Side-chain recognition between a minibinder and a bacterial NTF2 family protein

A tryptophan sits in a loop of the target, a bacterial nuclear transport factor 2 (NTF2) family protein. It belongs to a site built from several loops and parts of strands, which an 86-residue minibinder faces mainly with its first and fourth helices.

Target sequence: MTDPLIQESIDRRPHVRELLAREPDDYDDIRSLWKTHSLAEDARDIPGLMSTLTDECVYELVQTGHRWEGHEGATRFYTELLTAFPDIDFALTSIVVGPQGVCEEAVVNGTHKAAWLGVEPSGERMVWRNVIFFPWDAERRLFTGERVYSFFPGGLSPD

Starting binder sequence: GKKIEISVDNFVSMLSDNELVTPEIIKAAEKAVKKVNKKSKSSNVDDVKKAVAKEVKKAFKEAGLLDKRILRLVINLAYFVLGMQR

Co-folded model of the target and the binder:
């Protein structure tokens, strides 16, 4: 068994057991933190976004392997995203809040006006789907980042 | 419909923006996508994706690039570009 994805799942088993053992006591705080994060995002308030994230946070676009580390990295993620899609809108379609954090699904739209992940702007309105996982750090009472999955029709998503 | 082509410039830019991707990987990946654009006449994105996977695997083999994780990454990046350019 040498497949790197299988090895990753094996390595994560102790962490998953720890997550499953978590008590539900933090639900209100986790939901409230996510709300603070969401409102800061709507306001384009980058310092407000950083206040919801641990110092060692990691933003990852899982399908491409792009990573942004720490508050400096997360700031670059949002600065680049908002430059590429100044009118970006996240229309939440599903959300799960639990002791492990938040997982949301959203329909995302924006006008592609600057390079995103090296891809030159089309100038067109784009619509895609995100799934985003926000891991909760119970000791620091903040999110440790975002694991982002972006599904553009015809790309990593079926047509 | 119209023939689907992969923007070589967008693809190389995406590859260059990734720390895991070396110049040798870019050269092989670019060769593969150029070949797909030359050979494929399809207006069906699934046909183009299959052709991309085939040509990238072939180019990697010819270049002696053996890391299967990088192969998957490069194929995924090509698919990501296809989704974004549409």

Every structure and binding outcome here is a computational prediction, not a measurement. Each round makes a change to the current lead, the best design up to that point, beginning with the starting binder.

Round 1. G83M adds a long side chain in binder helix 4, where Gly83 only grazes the target loop from Phe152 to Gly155. The predicted effect is unfavorable for binding, and glycine stays. The variant has no reliable placement on the target. Methionine may be hard to accommodate beside this loop, though that does not show that size alone is the cause.

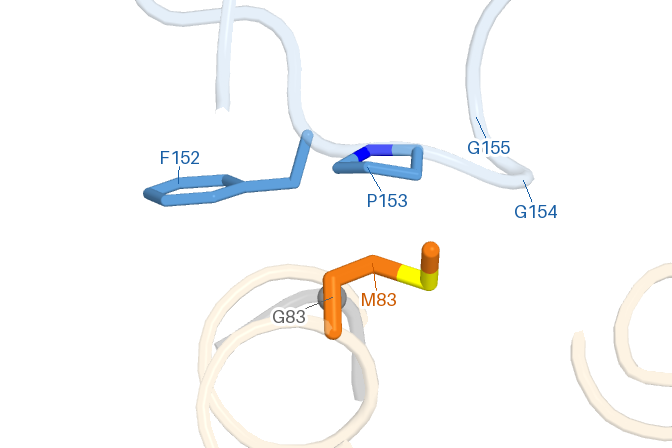
G83M beside target Phe152, Pro153, Gly154 and Gly155, with the old side chain in gray, the new one in orange and target residues in blue. Only one of the repeated predictions is pictured each time, with dashes for its possible hydrogen bonds; the discussion ignores those that don't recur across predictions.

Round 2. R69Y replaces an arginine in binder helix 4 that rests against target Pro4. Here the call is that predicted binding is down, so the change is dropped. How the variant sits is uncertain. Arginine's charge or flexibility may suit the target's acidic N-terminal stretch better than a rigid ring does.

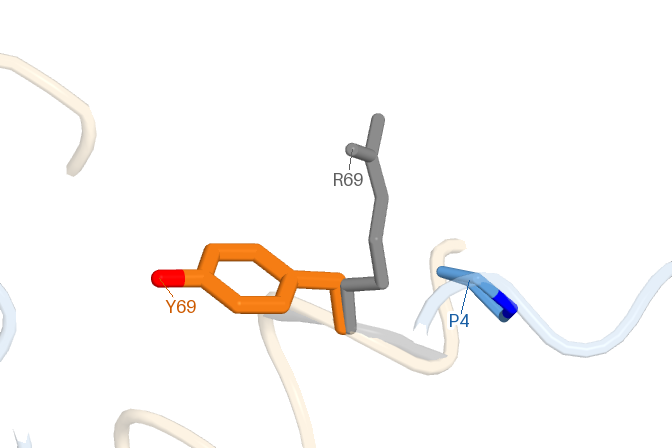
R69Y near target Pro4, with the variant laid onto the earlier design's pose.

Round 3. R86K alters the binder's last residue, a loop arginine that forms a salt bridge with target Asp159. The change hardly moves predicted binding, and the current lead stands. Lys86 only brushes target Ser122 and Glu124, while binder Asp17 gains a hydrogen bond to target His66. Either the salt bridge contributes little, or the new bond offsets its loss.

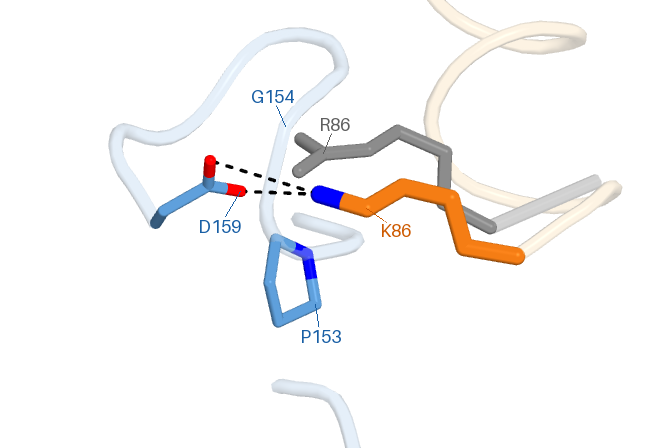
R86K with target Pro153, Gly154 and Asp159.

Round 4. M84W puts tryptophan in binder helix 4, where Met84 nestles against target Trp116, Val119 and Phe152. The computed effect on binding is unfavorable, and methionine is retained. No dependable model of the complex emerges. This hydrophobic pocket probably accepts a flexible chain more readily than a broad, rigid ring system.

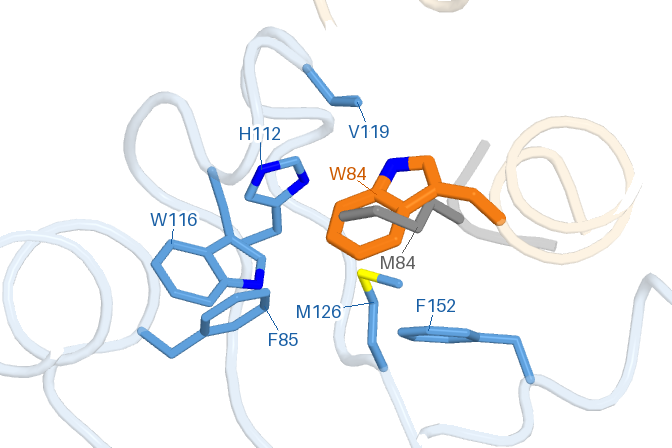
M84W among target Phe85, His112, Trp116, Val119, Met126 and Phe152.

Round 5. D17S removes a charge from binder helix 1, where Asp17 makes only glancing contact with target His66, Leu117 and Gly118. Predicted binding is up, and the variant becomes the current lead. Ser17 forms a hydrogen bond with target His66. A small, neutral hydroxyl plausibly pairs with the histidine at a lower cost in lost hydration than a carboxylate would.

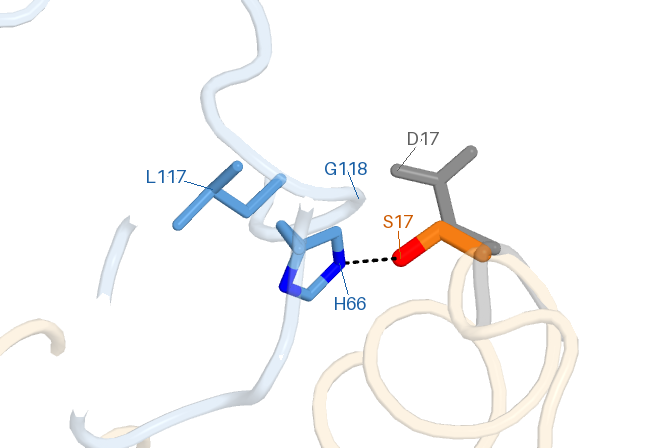
D17S with target His66, Leu117 and Gly118.

Round 6. N10H replaces an asparagine in binder helix 1 that lies against target Val119 and hydrogen-bonds to the backbone of target Glu120. The change severely impairs modelled binding and is discarded. The variant cannot be placed with confidence. Histidine can also form hydrogen bonds, but its ring probably cannot match the geometry with which the amide meets the backbone.

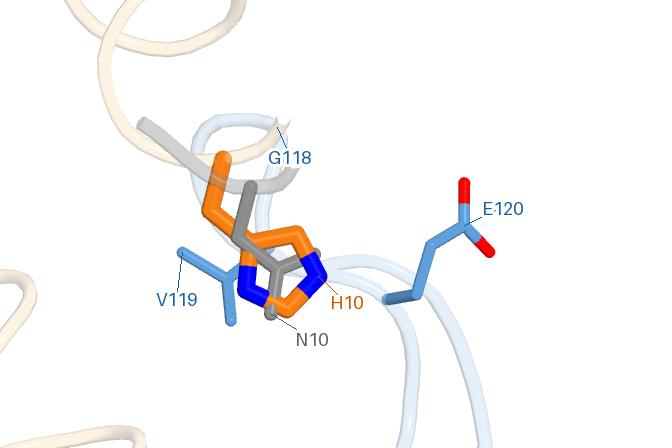
N10H beside target Gly118, Val119 and Glu120.

Round 7. N18F changes a binder loop asparagine that hydrogen-bonds to the backbone of target Thr64. The predicted effect is strongly unfavorable for binding, so Asn18 remains. The new contacts are unresolved. Phenylalanine has no polar group to offer, and it likely leaves the target backbone without a partner while adding bulk beside it.

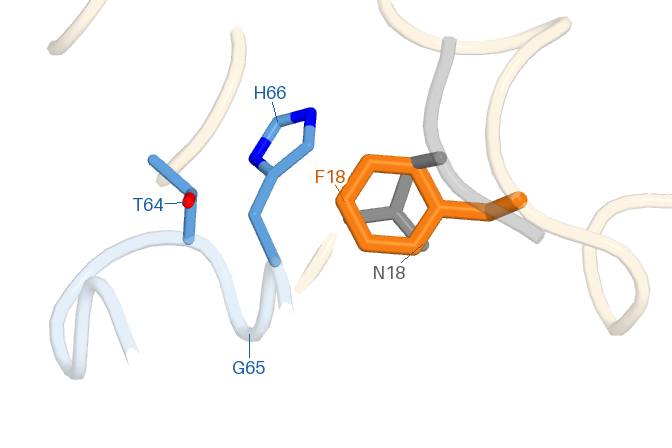
N18F with target Thr64, Gly65 and His66.

Round 8. S13Y enlarges a serine in binder helix 1 that sits against target Gly118. The call is that computed binding is sharply down, and serine is kept. No convincing bound arrangement is found. A glycine lets a partner helix approach closely, which may leave too little room for tyrosine.

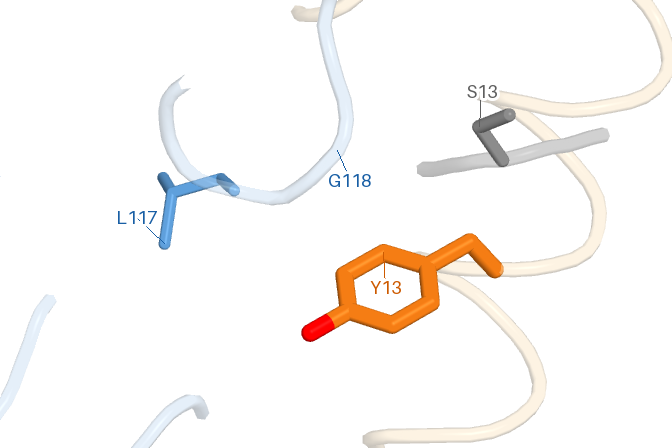
S13Y next to target Leu117 and Gly118.

Round 9. M84I puts a branched side chain in place of the binder methionine that meets target Trp116, Val119 and Phe152. It impairs predicted binding and is not carried forward. Ile84 contacts target Val119, Met126 and Phe152 but no longer Trp116, and the salt bridge from binder Arg86 to target Asp159 is lost too. Hydrophobicity alone seems insufficient here, since the pocket appears to need methionine's reach as well as its flexibility.

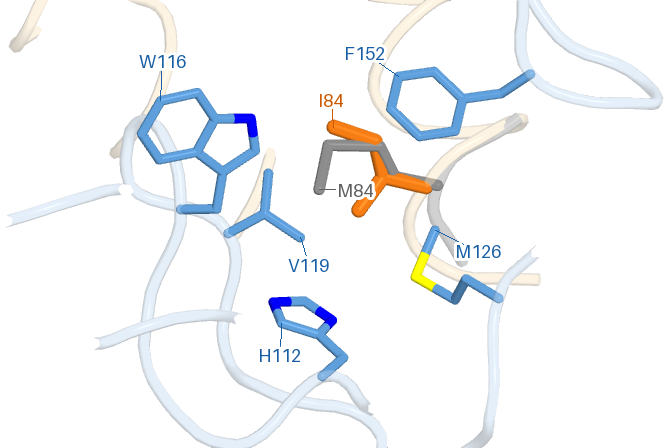
M84I among target His112, Trp116, Val119, Met126 and Phe152.

Round 10. R72L replaces an arginine in binder helix 4 that just skims target Asp3 and Leu5. The modelled effect on binding is unfavorable, and the current lead is unchanged. With the variant's position uncertain, such faint contacts do not explain the result. A longer-range attraction to the aspartate may have been lost.

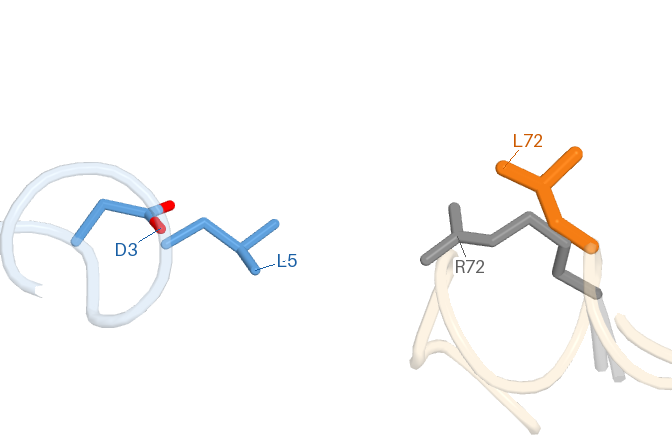
R72L near target Asp3 and Leu5.

Round 11. M84F sets a phenyl ring where binder Met84 touches target Trp116, Val119 and Phe152. Predicted binding is far down, and the change is rejected. The complex has no well-defined geometry. Together with the tryptophan and isoleucine variants, this suggests a pocket that favors a long, pliable, unbranched chain despite its aromatic lining.

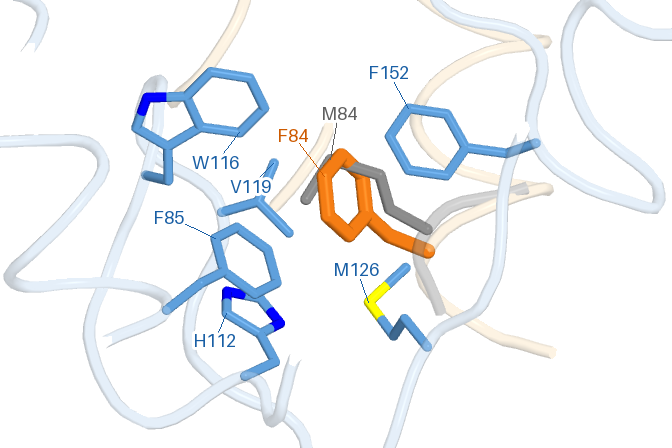
M84F among target Phe85, His112, Trp116, Val119, Met126 and Phe152.

Round 12. L73F exchanges one hydrophobic residue for another in binder helix 4, where Leu73 leans on target Thr64. The change greatly weakens computed binding, so leucine stays. No trustworthy contacts can be assigned. The helix may run too close to the threonine to admit a larger, flatter side chain.

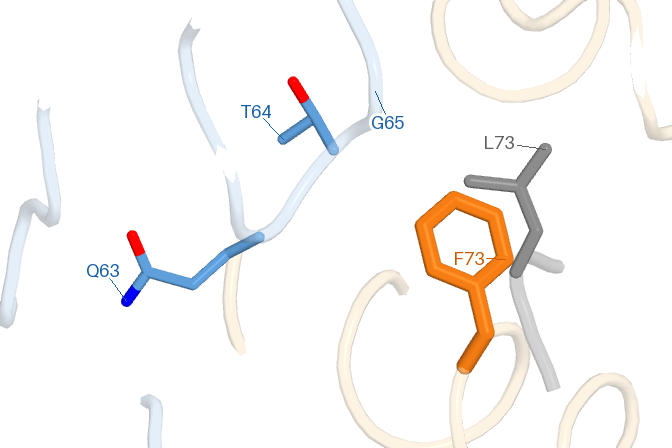
L73F with target Gln63, Thr64 and Gly65.

Round 13. L77N places an amide one turn further along binder helix 4, where Leu77 also rests on target Thr64. The predicted effect is strongly favorable for binding, and this variant takes over as the current lead. Asn77 keeps the contact with Thr64 and adds a hydrogen bond to its backbone. Binder Met14 now touches target Thr64 and His66, and its backbone hydrogen-bonds to that histidine, although binder Arg86 loses its salt bridge. Asparagine, close to leucine in size, probably satisfies a backbone group that leucine could only cover, and may help helix 1 settle alongside.

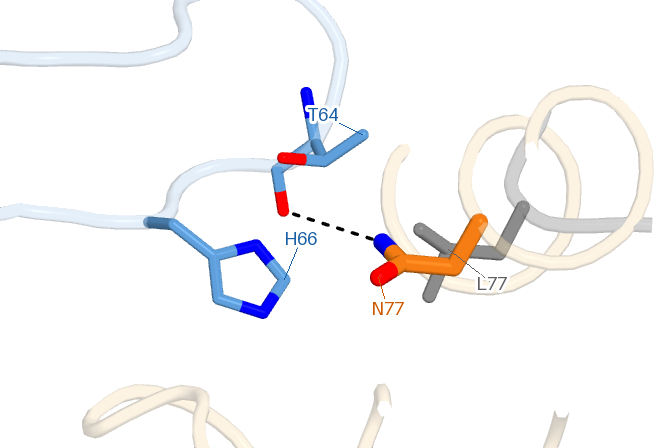
L77N beside target Thr64 and His66.

Round 14. G83H introduces an imidazole ring at binder Gly83, which now lightly contacts target Met126 and the loop from Phe152 to Gly155. The call is that predicted binding is flat, and the change is not adopted. His83 lies against target Phe152, binder Ser13 gains a hydrogen bond to the backbone of target Gly118, and binder Phe80 trades target Leu117 for Ser150. Binder Val45 and Asn76 lose contact with target Gly154 and Leu156, respectively. Gains and losses seem to cancel, so position 83 can hold a side chain, at least this one in this design.

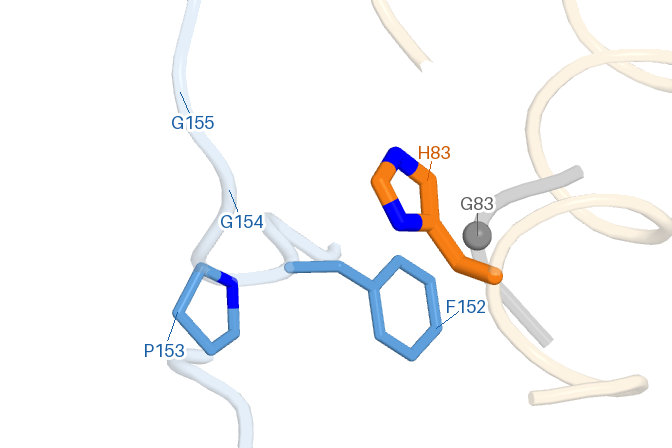
G83H with target Phe152, Pro153, Gly154 and Gly155.

Round 15. M14R brings a charge into binder helix 1, where Met14 contacts target Thr64, His66, Leu117 and Val119, and bonds to His66 through its own backbone. The change badly impairs expected binding and is set aside. The variant finds no clear seat on the target. A charged guanidinium group is probably costly to bury in this partly hydrophobic patch.

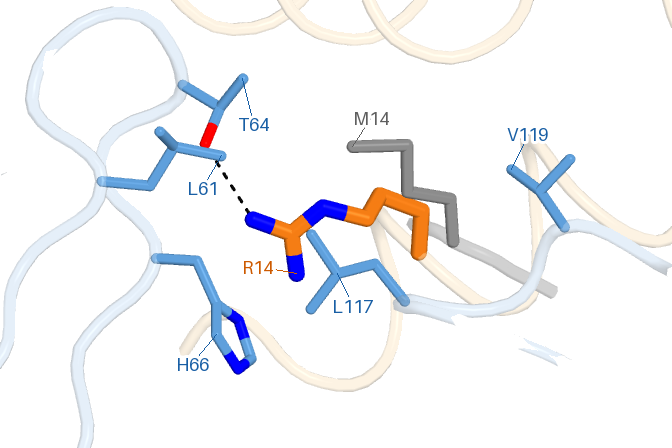
M14R among target Leu61, Thr64, His66, Leu117 and Val119.

Round 16. V21F enlarges a binder loop valine that has no consistent contact with the target. The computed effect is favorable for binding, and the variant becomes the current lead. Phe21 only grazes target Thr64, which is too little to explain the gain. The ring might instead steady the binder's own loop near Asn18.

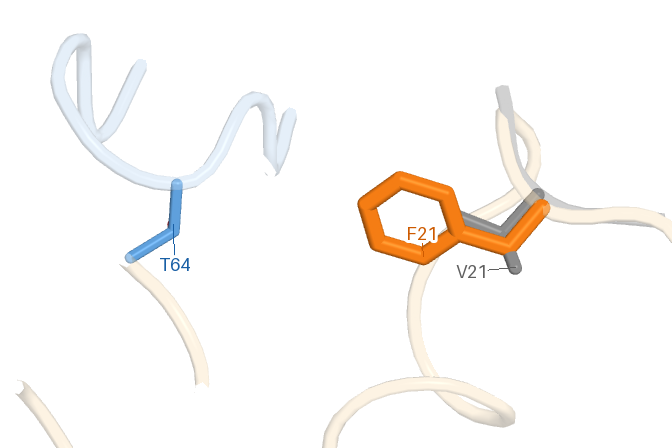
V21F near target Thr64.

The best design overall carries D17S, V21F and L77N. Its predicted binding is far better than that of the starting binder, and its interface is modelled with confidence.

Final binder sequence: GKKIEISVDNFVSMLSSNELFTPEIIKAAEKAVKKVNKKSKSSNVDDVKKAVAKEVKKAFKEAGLLDKRILRLVINNAYFVLGMQR

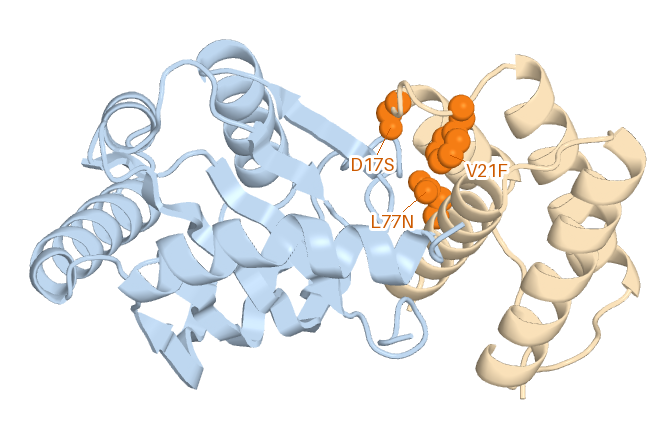
The whole final complex, with the target in pale blue, the binder in pale orange and the side chains that differ from the start as orange spheres.

The predictions favor a binder that meets this target's backbone with compact polar side chains. Binder Asn18 and Asn77 hydrogen-bond to the backbone of target Thr64, and binder Asn10 to that of target Glu120. Opposite target His66, a neutral serine is preferred to aspartate at binder position 17.

For hydrophobic contact, the predictions favor flexible methionines: binder Met14 between the target's Thr64 and Leu117 loops, and binder Met84 in the pocket of target His112, Trp116, Val119, Met126 and Phe152. Phenylalanine is preferred to valine at binder position 21, for reasons that remain unclear. Binder Phe80 lies centrally against the target's nonpolar residues, while binder Lys49, Asn76 and Tyr79 engage the target loop at Gly155 and Leu156, but no round tests these positions.

The changes to avoid, on these predictions, are aromatic rings at binder positions 10, 13, 18, 73 and 84, isoleucine at 84, arginine at 14 and methionine at 83. The binder's arginines at 69 and 72 are best kept, whereas its terminal salt bridge appears dispensable.